# Shaping a minibinder against phosphoserine phosphatase

The target was phosphoserine phosphatase from Streptococcus thermophilus, the enzyme that converts phosphoserine to serine. The site comprised a helix end with its adjoining loop and a second, largely helical surface where hydrophobic side chains lay among positively charged ones.

Target sequence: MSEVKGLLVMDVDSTLVQEEVIDLLGEEAGVGREVAEITERAMRGELDFRQALNERVATLKGLPDSIFEKVYARIHFNKGAKELVDELHSRGFKVGLVSGGFHETVDRLAKEAGIDYVKANHLEVIDGFLTGKVYGEIVTKDVKVAKLKDWAAENGLKLSQTIAMGDGANDLPMIKTAGIGIAFCAKPIVRVQAPYQITEPDLYKVIEILDEVGK

Starting binder, 83 residues: MITEEEREDAFLEMVKYLVKIAKGEDSEELYEKMQEIAKENGFSSEIVDEAYKSIYKNEGGIDDEEVYQIASYYYDKLMKELQ

This is the structural model for those sequences.
Amino acid sequence: MSEVKGLLVMDVDSTLVQEEVIDLLGEEAGVGREVAEITERAMRGELDFRQALNERVATLKGLPDSIFEKVYARIHFNKGAKELVDELHSRGFKVGLVSGGFHETVDRLAKEAGIDYVKANHLEVIDGFLTGKVYGEIVTKDVKVAKLKDWAAENGLKLSQTIAMGDGANDLPMIKTAGIGIAFCAKPIVRVQAPYQITEPDLYKVIEILDEVGK
Amino acid sequence: MITEEEREDAFLEMVKYLVKIAKGEDSEELYEKMQEIAKENGFSSEIVDEAYKSIYKNEGGIDDEEVYQIASYYYDKLMKELQ
């Protein structure tokens, strides 16, 4: 019986993949400018996290669920994504994703990359059409921390045996909670808050950090 | 000559002031310090003022990560203007 040796938990958008999936959904829907304007308002502090999520998703009301397949075709893994997962698995690690994106696209990415665990938002679909709403637990920064802890505990791991990685300010609580916290291609203020940084868009660099820490 | 690294360091100092402003500390003095840093580093006074106002209007209602998100947005605006 193999013992789990560690856990990596990472964000999806602008970390595992190159894109922000809500932007791709907005583009396919013909509401890309509307989505971008809502994001700008949130970044200026005019909308809180939940308001921004709900307003952006509302722009998608009425779209056929076939849009998920179209968007999936436009998503690209960052360099080293599958190689990282394969290497971590060979070392007895599990890999999880925590995402402010949606299970409707993230689950396929996870399957393709060999990811073990996924927590994302849900887009409500009724009779094959998006309702413009999310349902279930919204993935906040606190939810990301909770999933890191839950998945570590499920595998008999201490937090010192975990790695957390993301590019955004909302990833910092999980980054600071993990044994190895990594800012991935992050802006300066996020970058300096993490104990480790990857500044090139190559996910395999996680292995270099893991090996350096093991010295 | 001011390097990109020196500009980043200067902006990170302003972020420390933005965190304090968000917590309700003396915003007038901190704003003046931010504008002094902006002048010394060639940052737009108007963009720094916008960053300040975004934080100040949310005083007492945002945490450090929210300040970092807002600050990162204004950093990008500053860097685009300098290009």

Nothing was tested at the bench, so all structures and effects on binding are model predictions. Each round mutated the best binder so far, called the parent, and was compared with it.

## Helix 4 and its neighbors across the site

Round 1 put tyrosine in place of Leu12, leucine in place of Gln69 and histidine in place of Tyr73, and scored far below the parent. Positions 12 and 69 kept their partners. His73 still hydrogen-bonded to target Glu40 but no longer packed against it or target Arg44, and binder Glu65 lost its salt bridge to target Lys141. The smaller ring may have covered too little of the target helix.

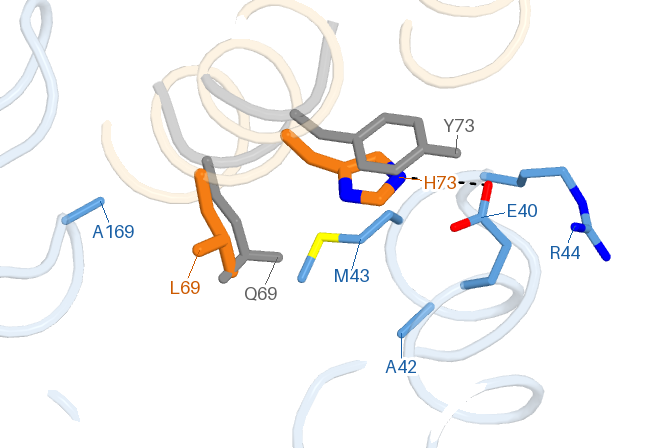
Histidine in place of Tyr73 and leucine in place of Gln69 near target Glu40, Met43 and Arg44, with old side chains gray, new ones orange and target residues blue. Here and below, any dashes link polar atoms that lie close in one sampled model; only those that persist from model to model count as bonds in the text.

Round 2 tried asparagine in place of Asp9, tyrosine in place of Glu65 and tryptophan in place of Tyr74. It scored level with the parent and was not kept. Tyr65 gave up the salt bridge to target Lys141 but reached target Leu172, while Trp74 hydrogen-bonded to the backbone of target Met43. Position 9 had no lasting contact. Gains and losses plausibly cancelled.

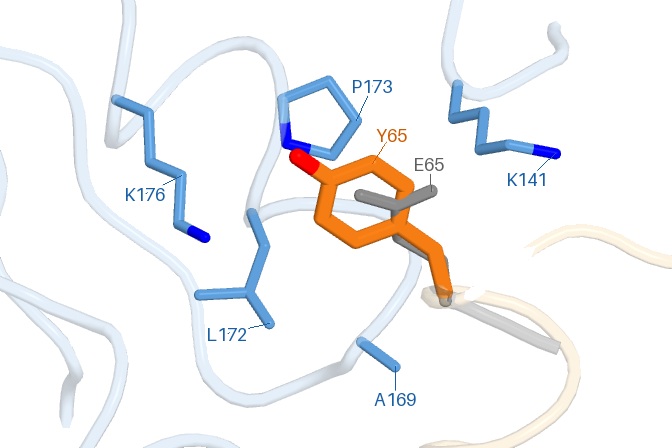
Tyrosine in place of Glu65 beside target Lys141, Leu172 and Pro173.

With methionine in place of Glu65 and phenylalanine in place of Gln69, round 3 was strongly disfavored by the calculation. Met65 touched the same residues that tyrosine had, and Phe69 added target Ala42, while binder Tyr73 lost its hydrogen bond to target Glu40. Since round 2 had tolerated losing the salt bridge, the bulky ring at 69 was a reasonable suspect.

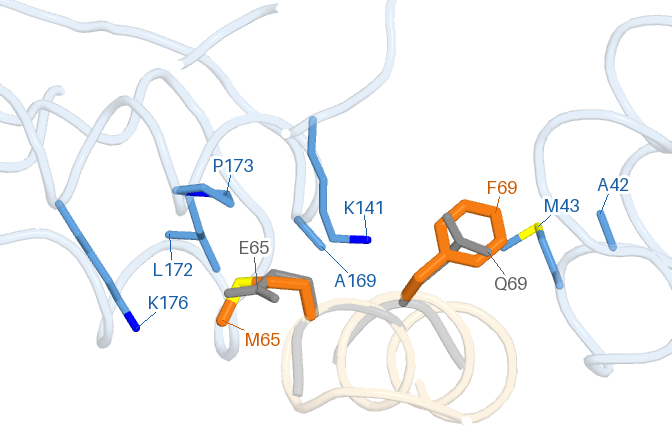
Methionine in place of Glu65 and phenylalanine in place of Gln69, with target Ala42, Met43 and Lys141.

Round 4 combined methionine in place of Leu18, glutamate in place of Ser45, threonine in place of Asn58 and lysine in place of Gln69, and scored below the parent. The first two lay outside the interface. Thr58 lost asparagine's hydrogen bond to the backbone of target Gly45, probably for lack of reach. Lys69 gained one to the backbone of target Ala42, but brought positive charge toward an already basic site.

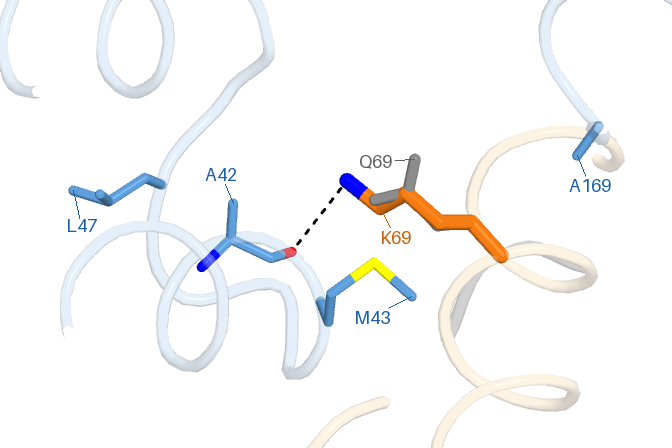
Lysine in place of Gln69 near target Ala42 and Met43.

Phenylalanine in place of Val15 and tryptophan in place of Lys57 were disfavored in round 5. Phe15 found no partner beyond target Ile189, which valine already touched. Trp57 lost lysine's glancing contact with the target loop, and neighboring binder Asn58 lost its hydrogen bond to target Gly45. That loss, shared with round 4, suggested the bond was useful.

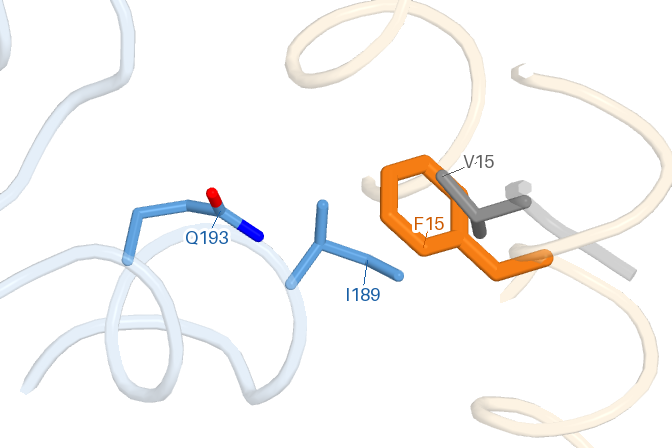
Phenylalanine in place of Val15 beside target Ile189 and Gln193.

## Around target Lys141 and Lys187

Round 6 introduced glutamate in place of Lys57, tryptophan in place of Glu65, valine in place of Gln69 and tyrosine in place of Ser72. It scored far below the parent, and the binder could not be placed reliably. Little Ser72 had rested against target Lys187, so tyrosine may have crowded that spot, though no single cause could be assigned.

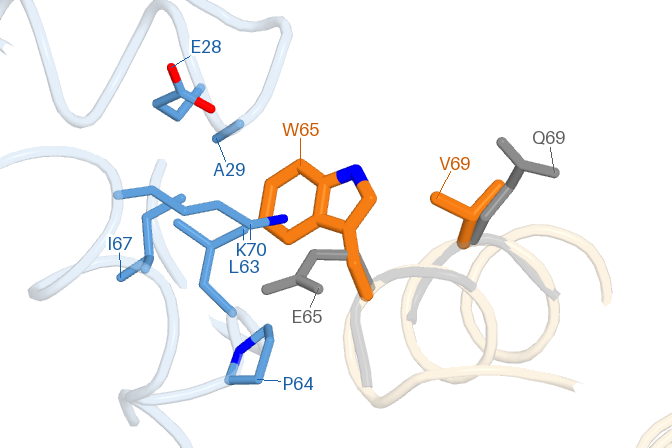
Tryptophan in place of Glu65 and valine in place of Gln69, with the parent overlaid on the new pose near target Glu28, Leu63 and Ile67.

The calculation strongly disfavored round 7: tryptophan in place of Asp63, methionine in place of Ile70, isoleucine in place of Tyr73 and glutamate in place of Asp76. The docking was again uncertain. In the parent, the two aspartates had paired with target Lys141 and Lys187, and the other two residues had lain against target Arg44, so several supports changed together.

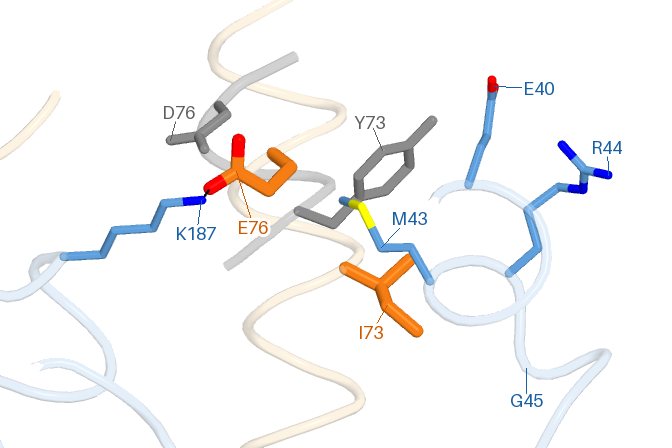
Isoleucine in place of Tyr73 and glutamate in place of Asp76, with target Glu40, Arg44 and Lys187.

Round 8 used glutamate in place of Gln35, aspartate in place of Ser72 and glutamate in place of Asp76. It scored about the same as the parent, which stayed. Asp72 gained hydrogen bonds to the backbone of target Ile189 and Val190, as carboxylates often do at the start of a helix. Glu76 preserved the salt bridge to target Lys187, and position 35 remained out of contact. Binder Gln69 lost touch with target Met43, perhaps offsetting the gains.

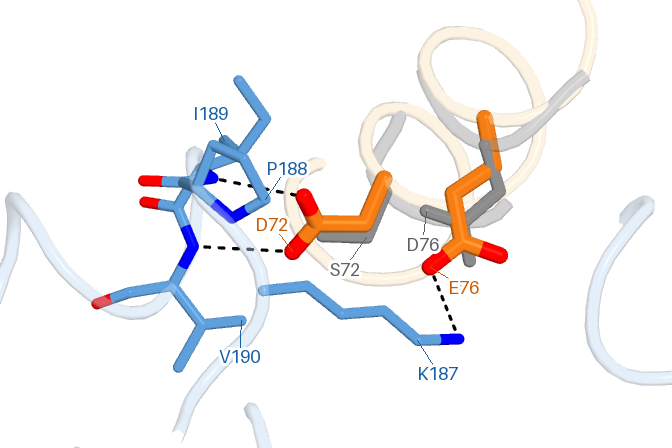
Aspartate in place of Ser72 and glutamate in place of Asp76 beside target Lys187, Ile189 and Val190.

Round 9 paired tryptophan in place of Asp63 with aspartate in place of Ser72 and scored far below the parent, with no dependable binding geometry. Because Asp72 had been tolerated in round 8, the likelier culprit was position 63, where a large neutral ring replaced the loop's salt bridge to target Lys141.

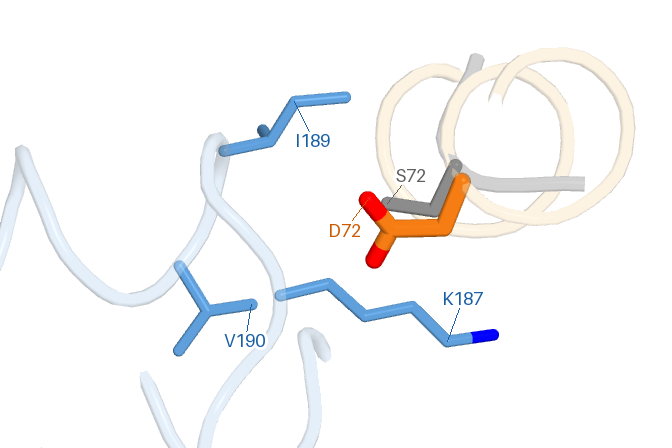
Aspartate in place of Ser72, with target Lys187, Ile189 and Val190.

## Helices 3 and 4 opposite target Arg44 and Leu172

Round 10 placed alanine in place of Ser54, tyrosine in place of Glu65 and glutamate in place of Gln69. It scored above the parent, and all three were carried forward. Ala54 traded a backbone hydrogen bond with target Arg44 for packing. Tyr65 lay against target Lys141, Leu172 and Pro173, whose aliphatic surfaces suit a ring. Glu69 stayed on target Met43, and its charge may have complemented the basic site.

Elsewhere, binder Tyr74 gained a hydrogen bond to the backbone of target Met43, while binder Tyr73 let go of target Glu40. Tyr65 had appeared in a neutral round too, so it could not simply be given the credit.

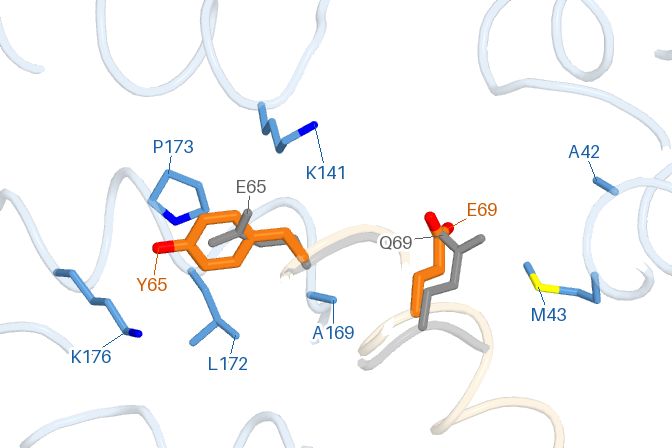
Tyrosine in place of Glu65 and glutamate in place of Gln69 near target Met43, Lys141, Leu172 and Pro173.

In round 11, tryptophan in place of Ala54, tyrosine in place of Asp63, tryptophan in place of Glu66 and methionine in place of Tyr73 were strongly disfavored. The model settled on no trustworthy arrangement. Two acids near target Lys141 had become aromatics, consistent with a need for negative charge there, although the other mutations could also have hurt.

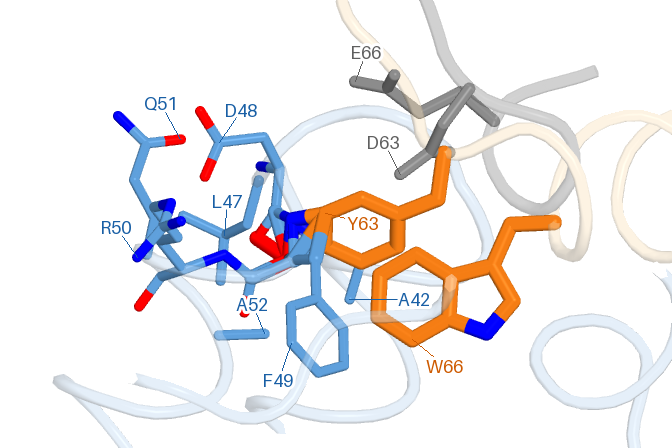
Tyrosine in place of Asp63 and tryptophan in place of Glu66, with the parent overlaid on the new pose near target Leu47, Asp48 and Phe49.

Round 12 brought methionine in place of Glu8, tyrosine in place of Ala54, phenylalanine in place of Tyr65 and aspartate in place of Ile70, and scored far below the parent. The new contacts were too uncertain to read. Possible costs included removing the salt bridge from binder Glu8 to target Arg191 and crowding target Arg44 with a ring.

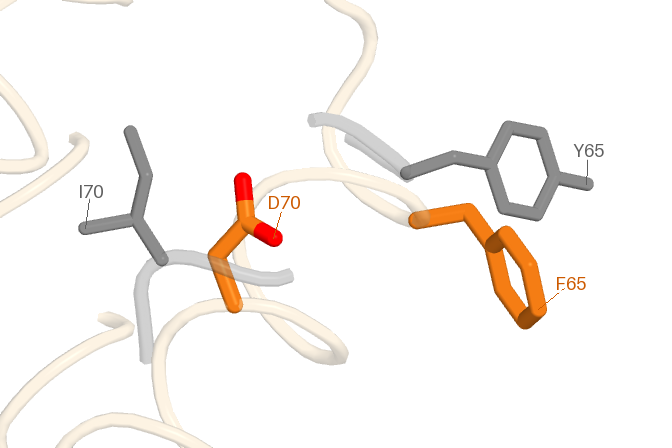
Phenylalanine in place of Tyr65 and aspartate in place of Ile70, with the parent overlaid on the new pose.

## The surfaces at target Met43 and Ile189

Serine in place of Ala22, lysine in place of Glu32 and tryptophan in place of Tyr74 left round 13 level with the parent and were not retained. Only position 74 met the target. Tryptophan kept the backbone hydrogen bond to target Met43 and spread onto target Glu40 and Arg44, yet the wider coverage brought no clear predicted gain.

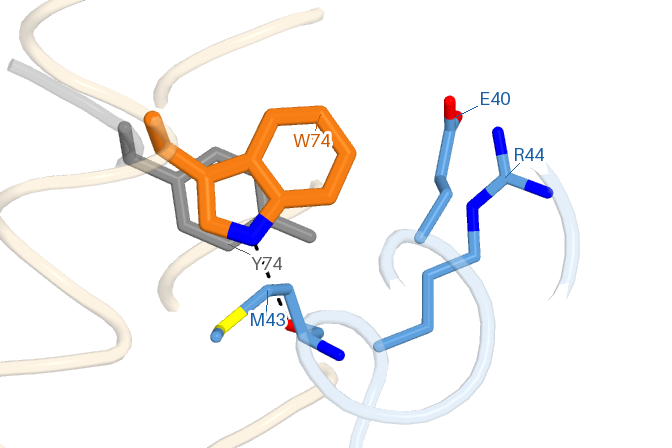
Tryptophan in place of Tyr74 beside target Glu40, Met43 and Arg44.

Round 14 tested phenylalanine in place of Glu8, tryptophan in place of Leu12, threonine in place of Tyr68 and leucine in place of Tyr73. The calculation strongly disfavored it. Both new rings touched target Ile189 and Val192, and Leu73 touched target Met43 and Arg44. However, the salt bridge to target Arg191 vanished, Thr68 did not reach target Leu172, and binder Val15, Ala54 and Tyr74 lost interactions. The added hydrophobic contact apparently could not repay those losses.

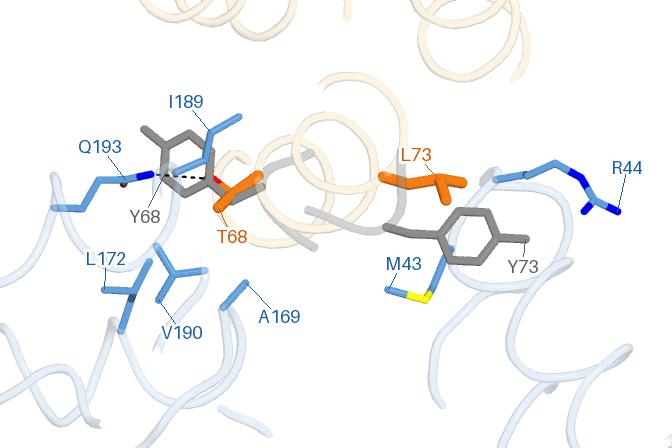
Threonine in place of Tyr68 and leucine in place of Tyr73, with target Met43, Leu172, Ile189 and Gln193.

Round 15 put histidine in place of Phe11, isoleucine in place of Val15, leucine in place of Glu50 and tryptophan in place of Tyr74. It scored slightly above the parent and replaced it. His11 and Leu50 made new contacts with target Pro188 and Arg44, respectively, Ile15 stayed on target Ile189, and Trp74 repeated its round 13 contacts. Binder Tyr75 and Asp76 lost some packing. The small gain may have reflected better coverage overall.

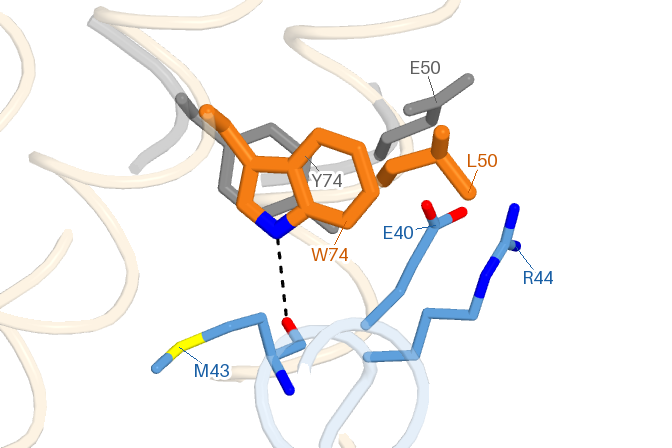
Tryptophan in place of Tyr74 and leucine in place of Glu50 around target Glu40, Met43 and Arg44.

## The periphery of the interface

With aspartate in place of Glu6 and lysine in place of Gly61, round 16 scored above the parent, and both mutations were kept. Neither position, one in helix 1 and one in a loop, held a steady contact with the target before or after, so the contacts did not explain the gain.

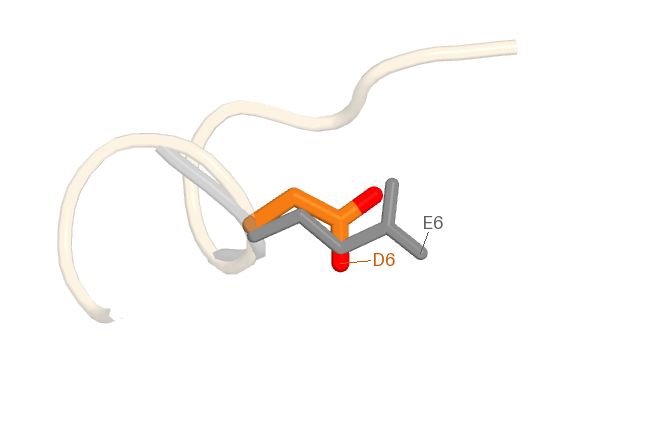
Aspartate in place of Glu6, with no target residue near enough to show.

## The whole interface

The round 16 design was the best overall, scoring far above the start with a confidently predicted interface. It carried the mutations of rounds 10, 15 and 16.

Final binder: MITEEDREDAHLEMIKYLVKIAKGEDSEELYEKMQEIAKENGFSSEIVDLAYKAIYKNEGKIDDYEVYEIASYWYDKLMKELQ

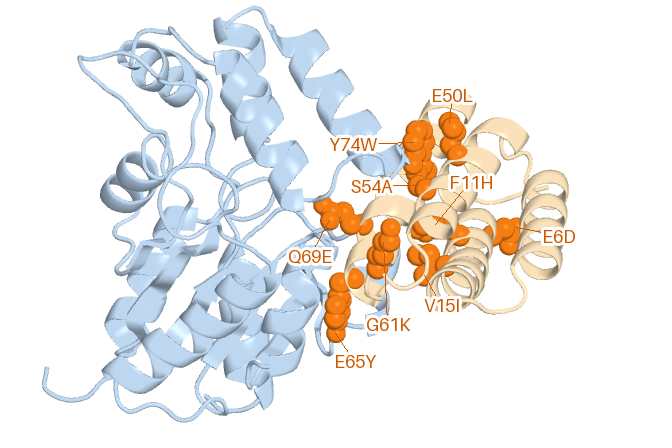
The final complex, with the target pale blue, the binder pale orange and side chains that differ from the start as orange spheres.

The predictions favored a binder with three acidic anchors: Asp63 against target Lys141, Glu8 against target Arg191, and aspartate or glutamate at 76 against target Lys187. The case for Asp63 was strongest, though no mutation was tested alone.

They also favored aliphatic side chains at binder positions 12 and 15 over target Ile189, and tyrosines at 65 and 68 over target Leu172. Around target Met43, Arg44 and Gly45, the preferred binder offered Leu50, a small residue at 54, Asn58 for a backbone hydrogen bond, Glu69, and aromatics at 73 and 74.

The mutations to avoid, judging from the disfavored combinations, were aromatics at binder positions 12, 15, 54 or 63, hydrophobic or positive residues at 69, and replacements of Glu8 or Tyr73. Extra contacts alone did not reliably improve predicted binding.